Variants of a nanobody against 2'-5' RNA ligase

A valine in a strand of the target, 2'-5' RNA ligase, offers a binder two things at once: a hydrophobic side chain to lean on and a backbone to hydrogen-bond with. The starting nanobody meets both with CDR3, the third of its binding loops.

Target sequence: MSDVYELTVTVDLREGLSEQQLAELRWHLGLGPQPGHLTAVTDFPCVVVDEDGVPRIENEPRPLLAGSGPARRTTGALCSALAARDGLPGGGWALTSRTEIHPDETEEVGALLRWLAEHAHDTLRREDGTVRLGHYRACEDPEPNALEVRVRDGRVNLTEALLPRSR

Starting nanobody: EVQLVESGGGVVQPGGSLRLSCAASGFTISKFKLYWYRQAAGIERELIASINRGGQTWYVDSVKGRFTISRDNSENTMYLQMNSLRAEDTGLYYCAANLPIRGSGTALEYWGQGTLVTVSS

Backbone model:
């Protein structure tokens, strides 16, 4: 409960995303139903513990950037939006999402962030290949220091930054 | 049942090398993020390395360049190769996994028993 992070994603995506890709993205944003096939993030491993305490591994797809209603750990509203860039240079899609995530979701969220960076509008790619996707911060951090979400060479700094330092 | 079992600890001189193993049972290691921790006497456990499902690794600065985490999915085993060992690397080394619980924002934490590494001249 104390390990919640605010994640803000802001990115423009290239035109030419397929109908399946858009349906999957809308589902992740809480803006549409789950499609029949998943391609951006396909593994959602989790444990189900029966009454005897015996763990069993299952695959449970879930939307990863679905923001709605009031924030539970910070202030304001959570939100997710996807808008067509009709009439704007390069077309494509504009994405904004403000969500609260747990560190245990960072593998799946990281996979979606890699997918977003792969499909980012070309103008967002820096010379060294880095794509900037937004910001994150610990919800309980007394210093409001938002750190940048970056993807480079398939590496997502958020998944590295959310690792426990000590137990 | 889920188990993690470390092995490979021992006594080594400064500058030496050791390879630790973490054999897992009851779950498939390639599906989850895995961790190495260490604990010196009298202090809290320190996260020193991790490997995620995609094989992306992370290291604490004090071991970066000297330690290498890896896994062998066919053996269901994670490794920590420790080179250029120093006296301050002495401690009990644990492997750990967090297995997310379905429909929950929480995870089950599993730990090995630890394997002792002593670096002394």
């Amino acid at each position: 409960m104390s390990d919640v992070y605010e994640l803000t994603v802001t990115v423009d995506l290239r035109e030419g995303l397929s109908e399946q890709q858009l349906a999957e993205l809308r589902w992740h944003l809480g803006l549409g139903p789950q499609p029949g096939h998943l391609t951006a993030v396909t593994d959602f491993p989790c444990v189900v513990v029966d009454e005897d305490g015996v763990p069993r591994i299952e695959n449970e797809p879930r939307p990863l950037l679905a923001g709605s209603g009031p924030a539970r750990r910070t202030t304001g509203a959570l939100c997710s939006a996807l808008a067509a860039r009709d009439g704007l240079p390069g077309g494509g899609w504009a994405l904004t999402s403000r969500t609260e995530i747990h560190p245990d979701e960072t593998e799946e969220v990281g996979a979606l962030l890699r997918w977003l960076a792969e499909h980012a509008h070309d103008t967002l790619r820096r010379e060294d290949g880095t794509v900037r996707l937004g910001h994150y911060r610990a919800c309980e951090d007394p210093e409001p220091n938002a750190l940048e979400v970056r993807v480079r060479d398939g590496r997502v700094n958020l998944t590295e930054a959310l690792l426990p330092r000590s137990r | 049942e889920v188990q993690l079992v470390e092995s490979g600890g021992g006594v080594v001189q400064p500058g030496g090398s050791l390879r630790l193993s973490c054999a897992a049972s009851g779950f498939t290691i390639s599906k989850f993020k895995l961790y190495w921790y260490r604990q010196a006497a009298g202090i809290e456990r320190e996260l020193i390395a991790s490997i995620n499902r995609g094989g992306q690794t992370w290291y604490v600065d004090s071991v970066k360049g000297r330690f290498t985490i890896s896994r062998d999915n066919s053996e269901n085993t994670m490794y920590l190769q420790m080179n250029s060992l120093r006296a301050e690397d002495t401690g009990l080394y644990y492997c750990a996994a967090n297995l997310p619980i379905r429909g929950s924002g929480t995870a089950l934490e599993y730990w090995g028993q630890g394997t002792l590494v002593t670096v002394s001249s």

All structures and outcomes here come from computation, and none was measured by experiment. Numbering runs sequentially along each chain and follows no antibody scheme. Each round alters the reference, the best design so far, and its changes carry forward only if they improve on it.

Round 1 tries L99→Y in CDR3. Here is what it does to this binder: it lowers predicted affinity. The leucine rests against that valine, target V47. Tyrosine may be too bulky or polar for the spot, though the variant has no reliable pose to check.

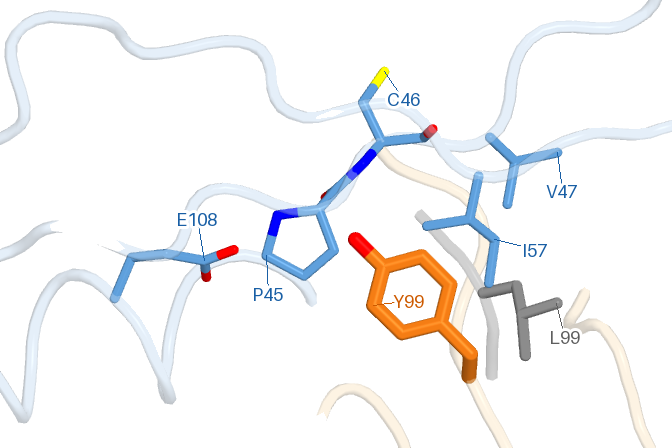
L99→Y, with the old side chain gray, the new one orange, and target residues including P45, V47 and I57 blue. Here and below, any dashes link polar atoms that lie close in one sampled model; the description keeps to bonds found in a majority of the models.

Round 2 moves to CDR2. The thing to know about Q56→F is that it leaves the predicted interaction about the same. The glutamine lies against target R155 and hydrogen-bonds to target E160. Phenylalanine cannot make that side-chain bond, which suggests it is dispensable, but the ring's placement is uncertain.

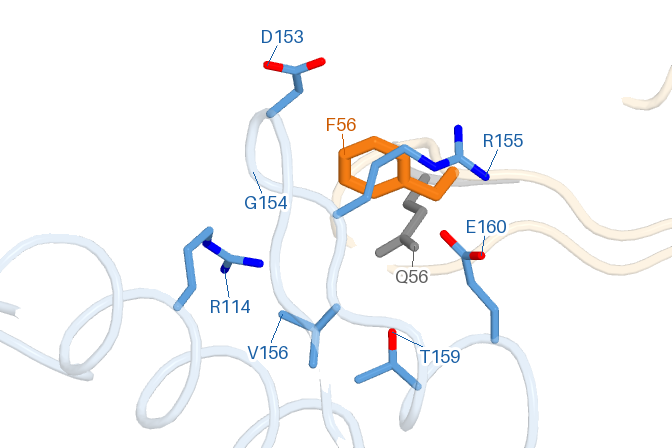
Q56→F beside target R155, V156, T159 and E160.

In round 3, for the binder carrying R53→M/P100→N, predicted association is disfavored relative to the reference. Binder R53 touches target P45 and E107 and forms a salt bridge with target E108, while binder P100 bonds backbone to backbone with target V47. Methionine removes the charge and asparagine may loosen CDR3. No dependable pose emerges, and either could be responsible.

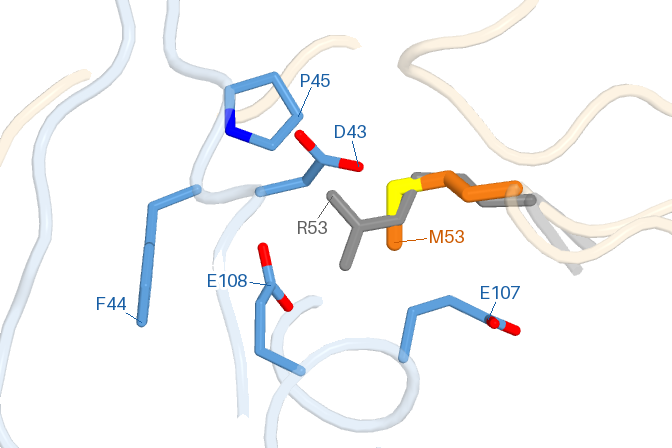
R53→M near target P45, E107 and E108.

In round 4, the L99→R variant is predicted to bind less tightly than the reference. Its contacts are unresolved, but burying a charge against target V47 would plausibly be costly. Taken with the tyrosine result, this points to a preference for a modest, nonpolar side chain.

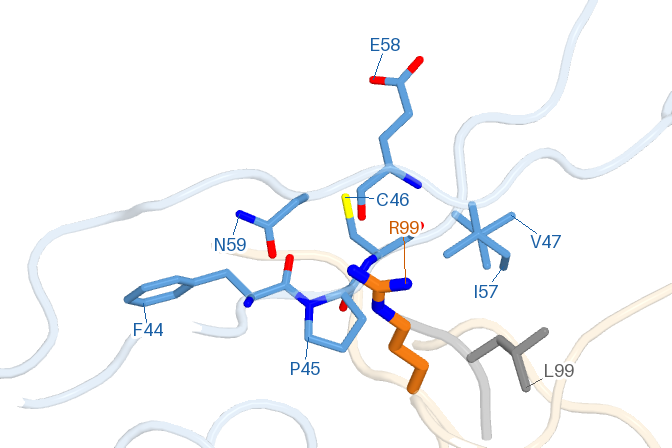
L99→R laid onto the reference pose, with target P45, V47 and I57.

Round 5 brings T57→Q in CDR2, and computed binding comes out about equal to the reference. The threonine hydrogen-bonds to target R155 through its own backbone, whereas glutamine only grazes target R155 and E160. This side chain seems to contribute little.

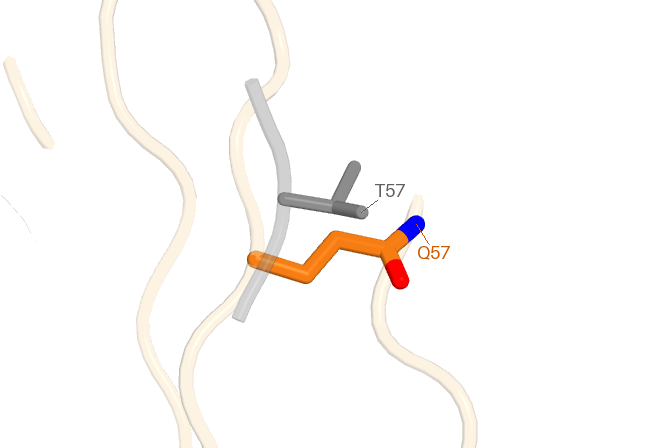
T57→Q, with no target residue close enough to draw.

Round 6 tests N98→G/I101→F in CDR3. In predicted binding, this variant is impaired. Binder N98 only brushes target D104, and binder I101 target C46 and V47, so lost contacts explain little. Extra flexibility or bulk might disturb the loop, but the variant cannot be placed with confidence.

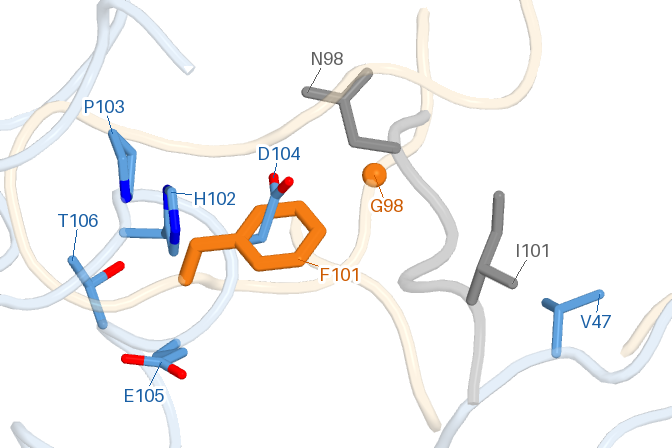
N98→G/I101→F laid onto the reference pose, with target V47, P103 and D104.

Round 7 combines F32→Y/R53→M, and the pair lowers predicted affinity. Binder F32, in CDR1, sits against the nonpolar target residues P45 and I57, where an added hydroxyl may be unwelcome. Methionine again forfeits the salt bridge to target E108. With no trustworthy pose and neither change tested alone, the cause stays open.

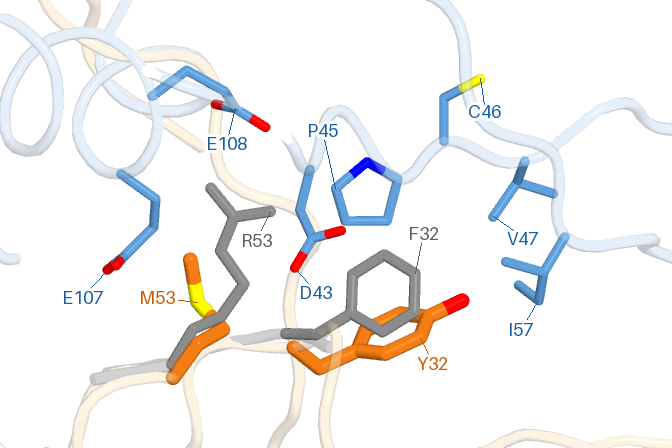
F32→Y/R53→M laid onto the reference pose, with target P45, I57 and E108.

Round 8 tries K31→Y/G54→S. The thing to know about this pair is that it greatly strengthens the predicted interaction. In CDR1, the lysine forms a salt bridge with target D43 and touches target P45. Tyrosine gives up the charge but lies across target D43, P45 and I57, and a broad ring plausibly suits this largely nonpolar patch. In CDR2, the serine just reaches target E107 and R114, where glycine has no steady contact.

Elsewhere, binder L99 gains target I57 and binder I101 settles against target V47, while binder F32, K33 and L47 lose some contact. The tyrosine looks like the larger contributor, but neither change is isolated. Both enter the new reference.

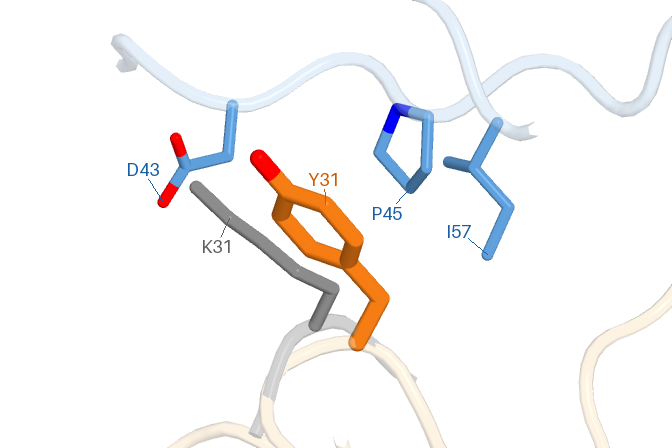
K31→Y with target D43, P45 and I57.

In round 9, for the binder carrying K33→Q/Q56→F, modelled association is less favorable than for the reference. Binder position 33 trades contact with target E107 for a hydrogen bond to the backbone of target P164. The phenylalanine touches target R155 and E160 but loses the hydrogen bonds to target V156 and E160. Since Q56→F alone is neutral, suspicion falls on removing a positive charge near a glutamate, although that earlier comparison uses a different reference.

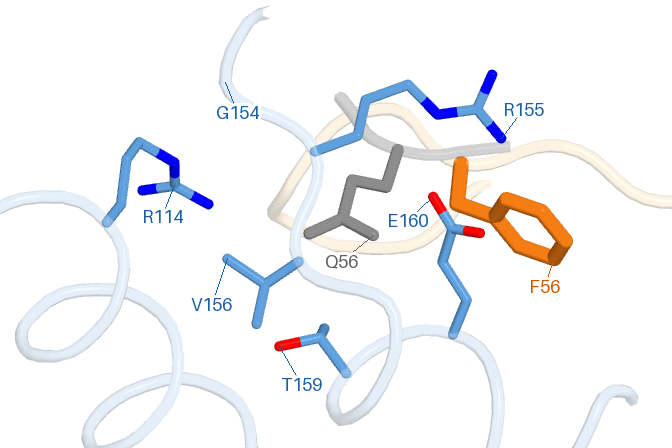
Q56→F among target R155, V156 and E160.

In round 10, the W58→Q/I101→W variant is expected to bind far less tightly than the reference. Binder W58 in CDR2 covers target L163, and binder I101 meets target V47. One change strips away hydrophobic surface and the other may crowd the strand, but no reliable pose shows which matters more.

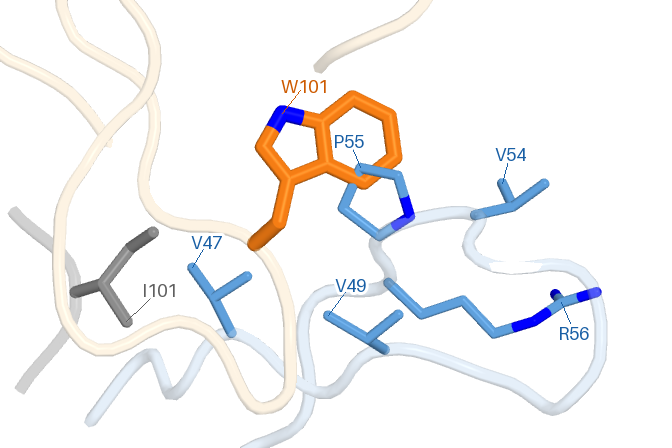
I101→W laid onto the reference pose, with target V47, V49 and P55.

With N52→R in round 11, predicted binding comes out much weaker than for the reference. This CDR2 asparagine nestles against target E107. Arginine might seem a natural partner for a glutamate, yet the variant finds no convincing pose. Opposite charges probably help only where the side chain has room.

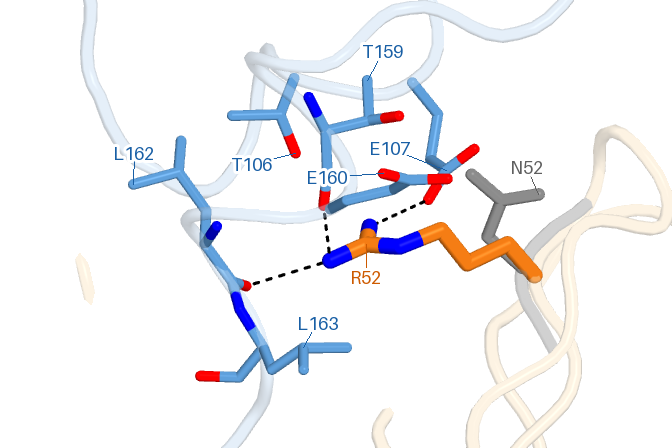
N52→R near target E107, T159, E160 and L163.

Round 12 tests Y35→F at the end of CDR1, and predicted binding is essentially unchanged. Either ring rests on target P164, so the hydroxyl appears unnecessary. Binder W111 picks up target R167 without clear benefit, and the reference keeps its tyrosine.

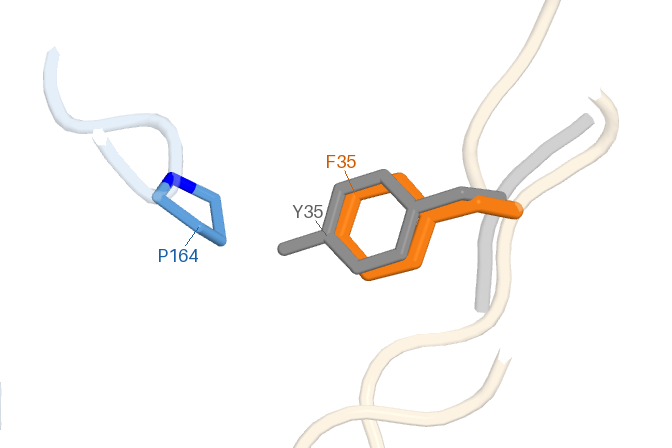
Y35→F beside target P164.

Round 13 tries I101→H/Y110→V in CDR3. Here is what the pair does: it sharply lowers predicted affinity. Binder I101 presses on target V47, while binder Y110 only skims target P55. Polar histidine may suit the valine poorly, or the tyrosine may support the loop's shape. The new contacts are too uncertain to decide.

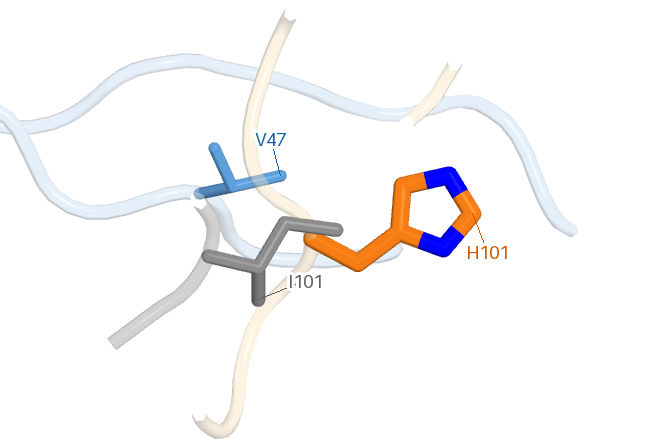
I101→H laid onto the reference pose, with target V47.

In round 14, the thing to know about L99→M/R102→D is that it greatly weakens the modelled interaction. Binder L99 now spans target P45, V47 and I57. Binder R102 lies against target R62, a like charge, so aspartate might look helpful. However, in the starting design this arginine pairs with target E58 and E60, which could repel an aspartate. Methionine may also fit less snugly, and no firm pose separates the two effects.

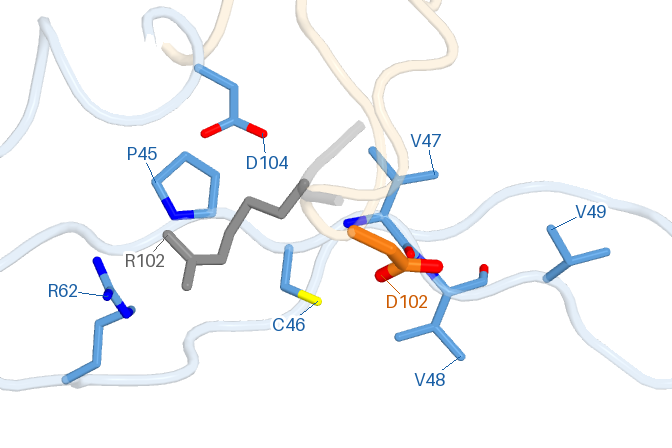
R102→D laid onto the reference pose, with target V47, V48, R62 and D104.

In round 15, for the binder carrying Y35→R, predicted association is favored over the reference. Arginine keeps the contact with target P164, and the gains appear in the nearby framework. Binder Y37 hydrogen-bonds to that proline's backbone, and binder Y37 and R45 both meet target R167. Binder R102 also stops pressing on target R62. Arginine may let the target's tail settle closer than either aromatic ring does. This variant becomes the reference.

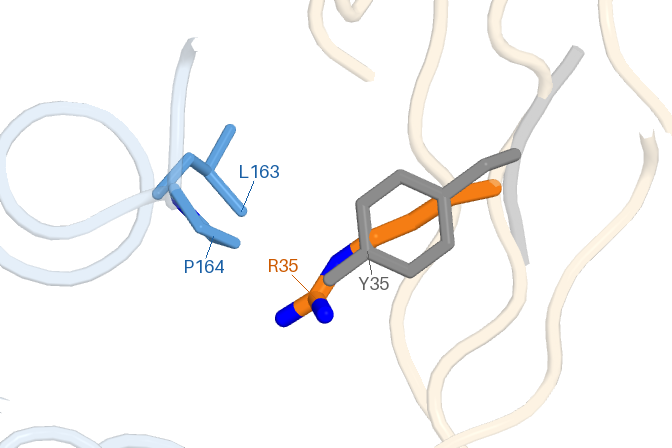
Y35→R with target L163 and P164.

In round 16, the S30→R variant is predicted to bind less tightly than the reference. Neither side chain at this CDR1 position touches the target steadily, yet the framework contacts just gained with target P164 and R167 disappear. Local contacts do not explain this distant effect.

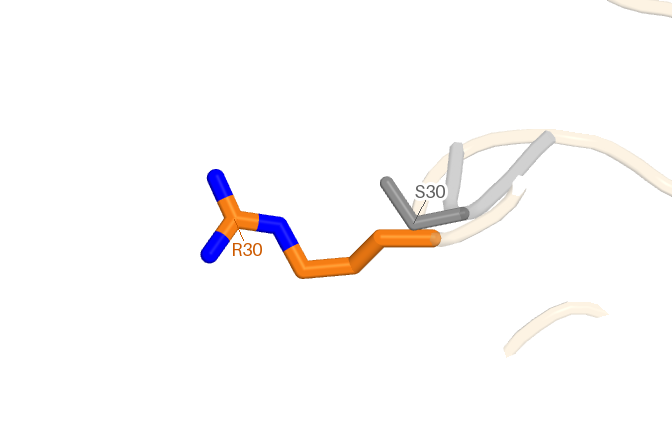
S30→R, with no target residue near enough to draw.

The best design overall is that of round 15, carrying K31→Y/Y35→R/G54→S. Its predicted binding is far better than the start's, and its interface is modelled with moderate confidence.

Final nanobody: EVQLVESGGGVVQPGGSLRLSCAASGFTISYFKLRWYRQAAGIERELIASINRSGQTWYVDSVKGRFTISRDNSENTMYLQMNSLRAEDTGLYYCAANLPIRGSGTALEYWGQGTLVTVSS

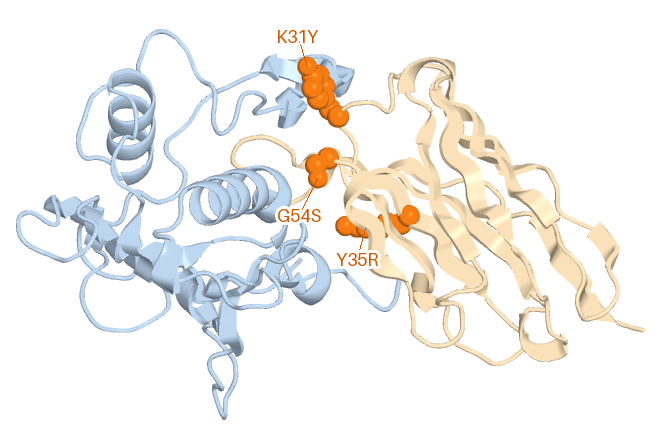
The final complex, with the target pale blue, the binder pale orange, and side chains that differ from the start as orange spheres.

The predictions favor a binder that covers the nonpolar patch of target P45, V47 and I57 with aromatic residues at binder positions 31 and 32 and branched aliphatic ones at 99 and 101. Binder P100 and R102 add backbone hydrogen bonds to target V47. Around that patch, the favored design pairs binder R53 with target E108 and binder R102 with target E58 and E60, and keeps binder K33, N52 and S54 near target E107. Toward the target's tail, it has tryptophan at binder position 58 and arginine at 35, supported by the framework.

Binder positions 56 and 57 each tolerate the single change tried. The predictions argue against arginine at binder positions 30, 52 and 99, and tyrosine at 99. Less certainly, because these changes come only in pairs, they also discourage placing rings at binder position 101, shrinking binder W58, or removing the binder's positive charges at 33, 53 and 102.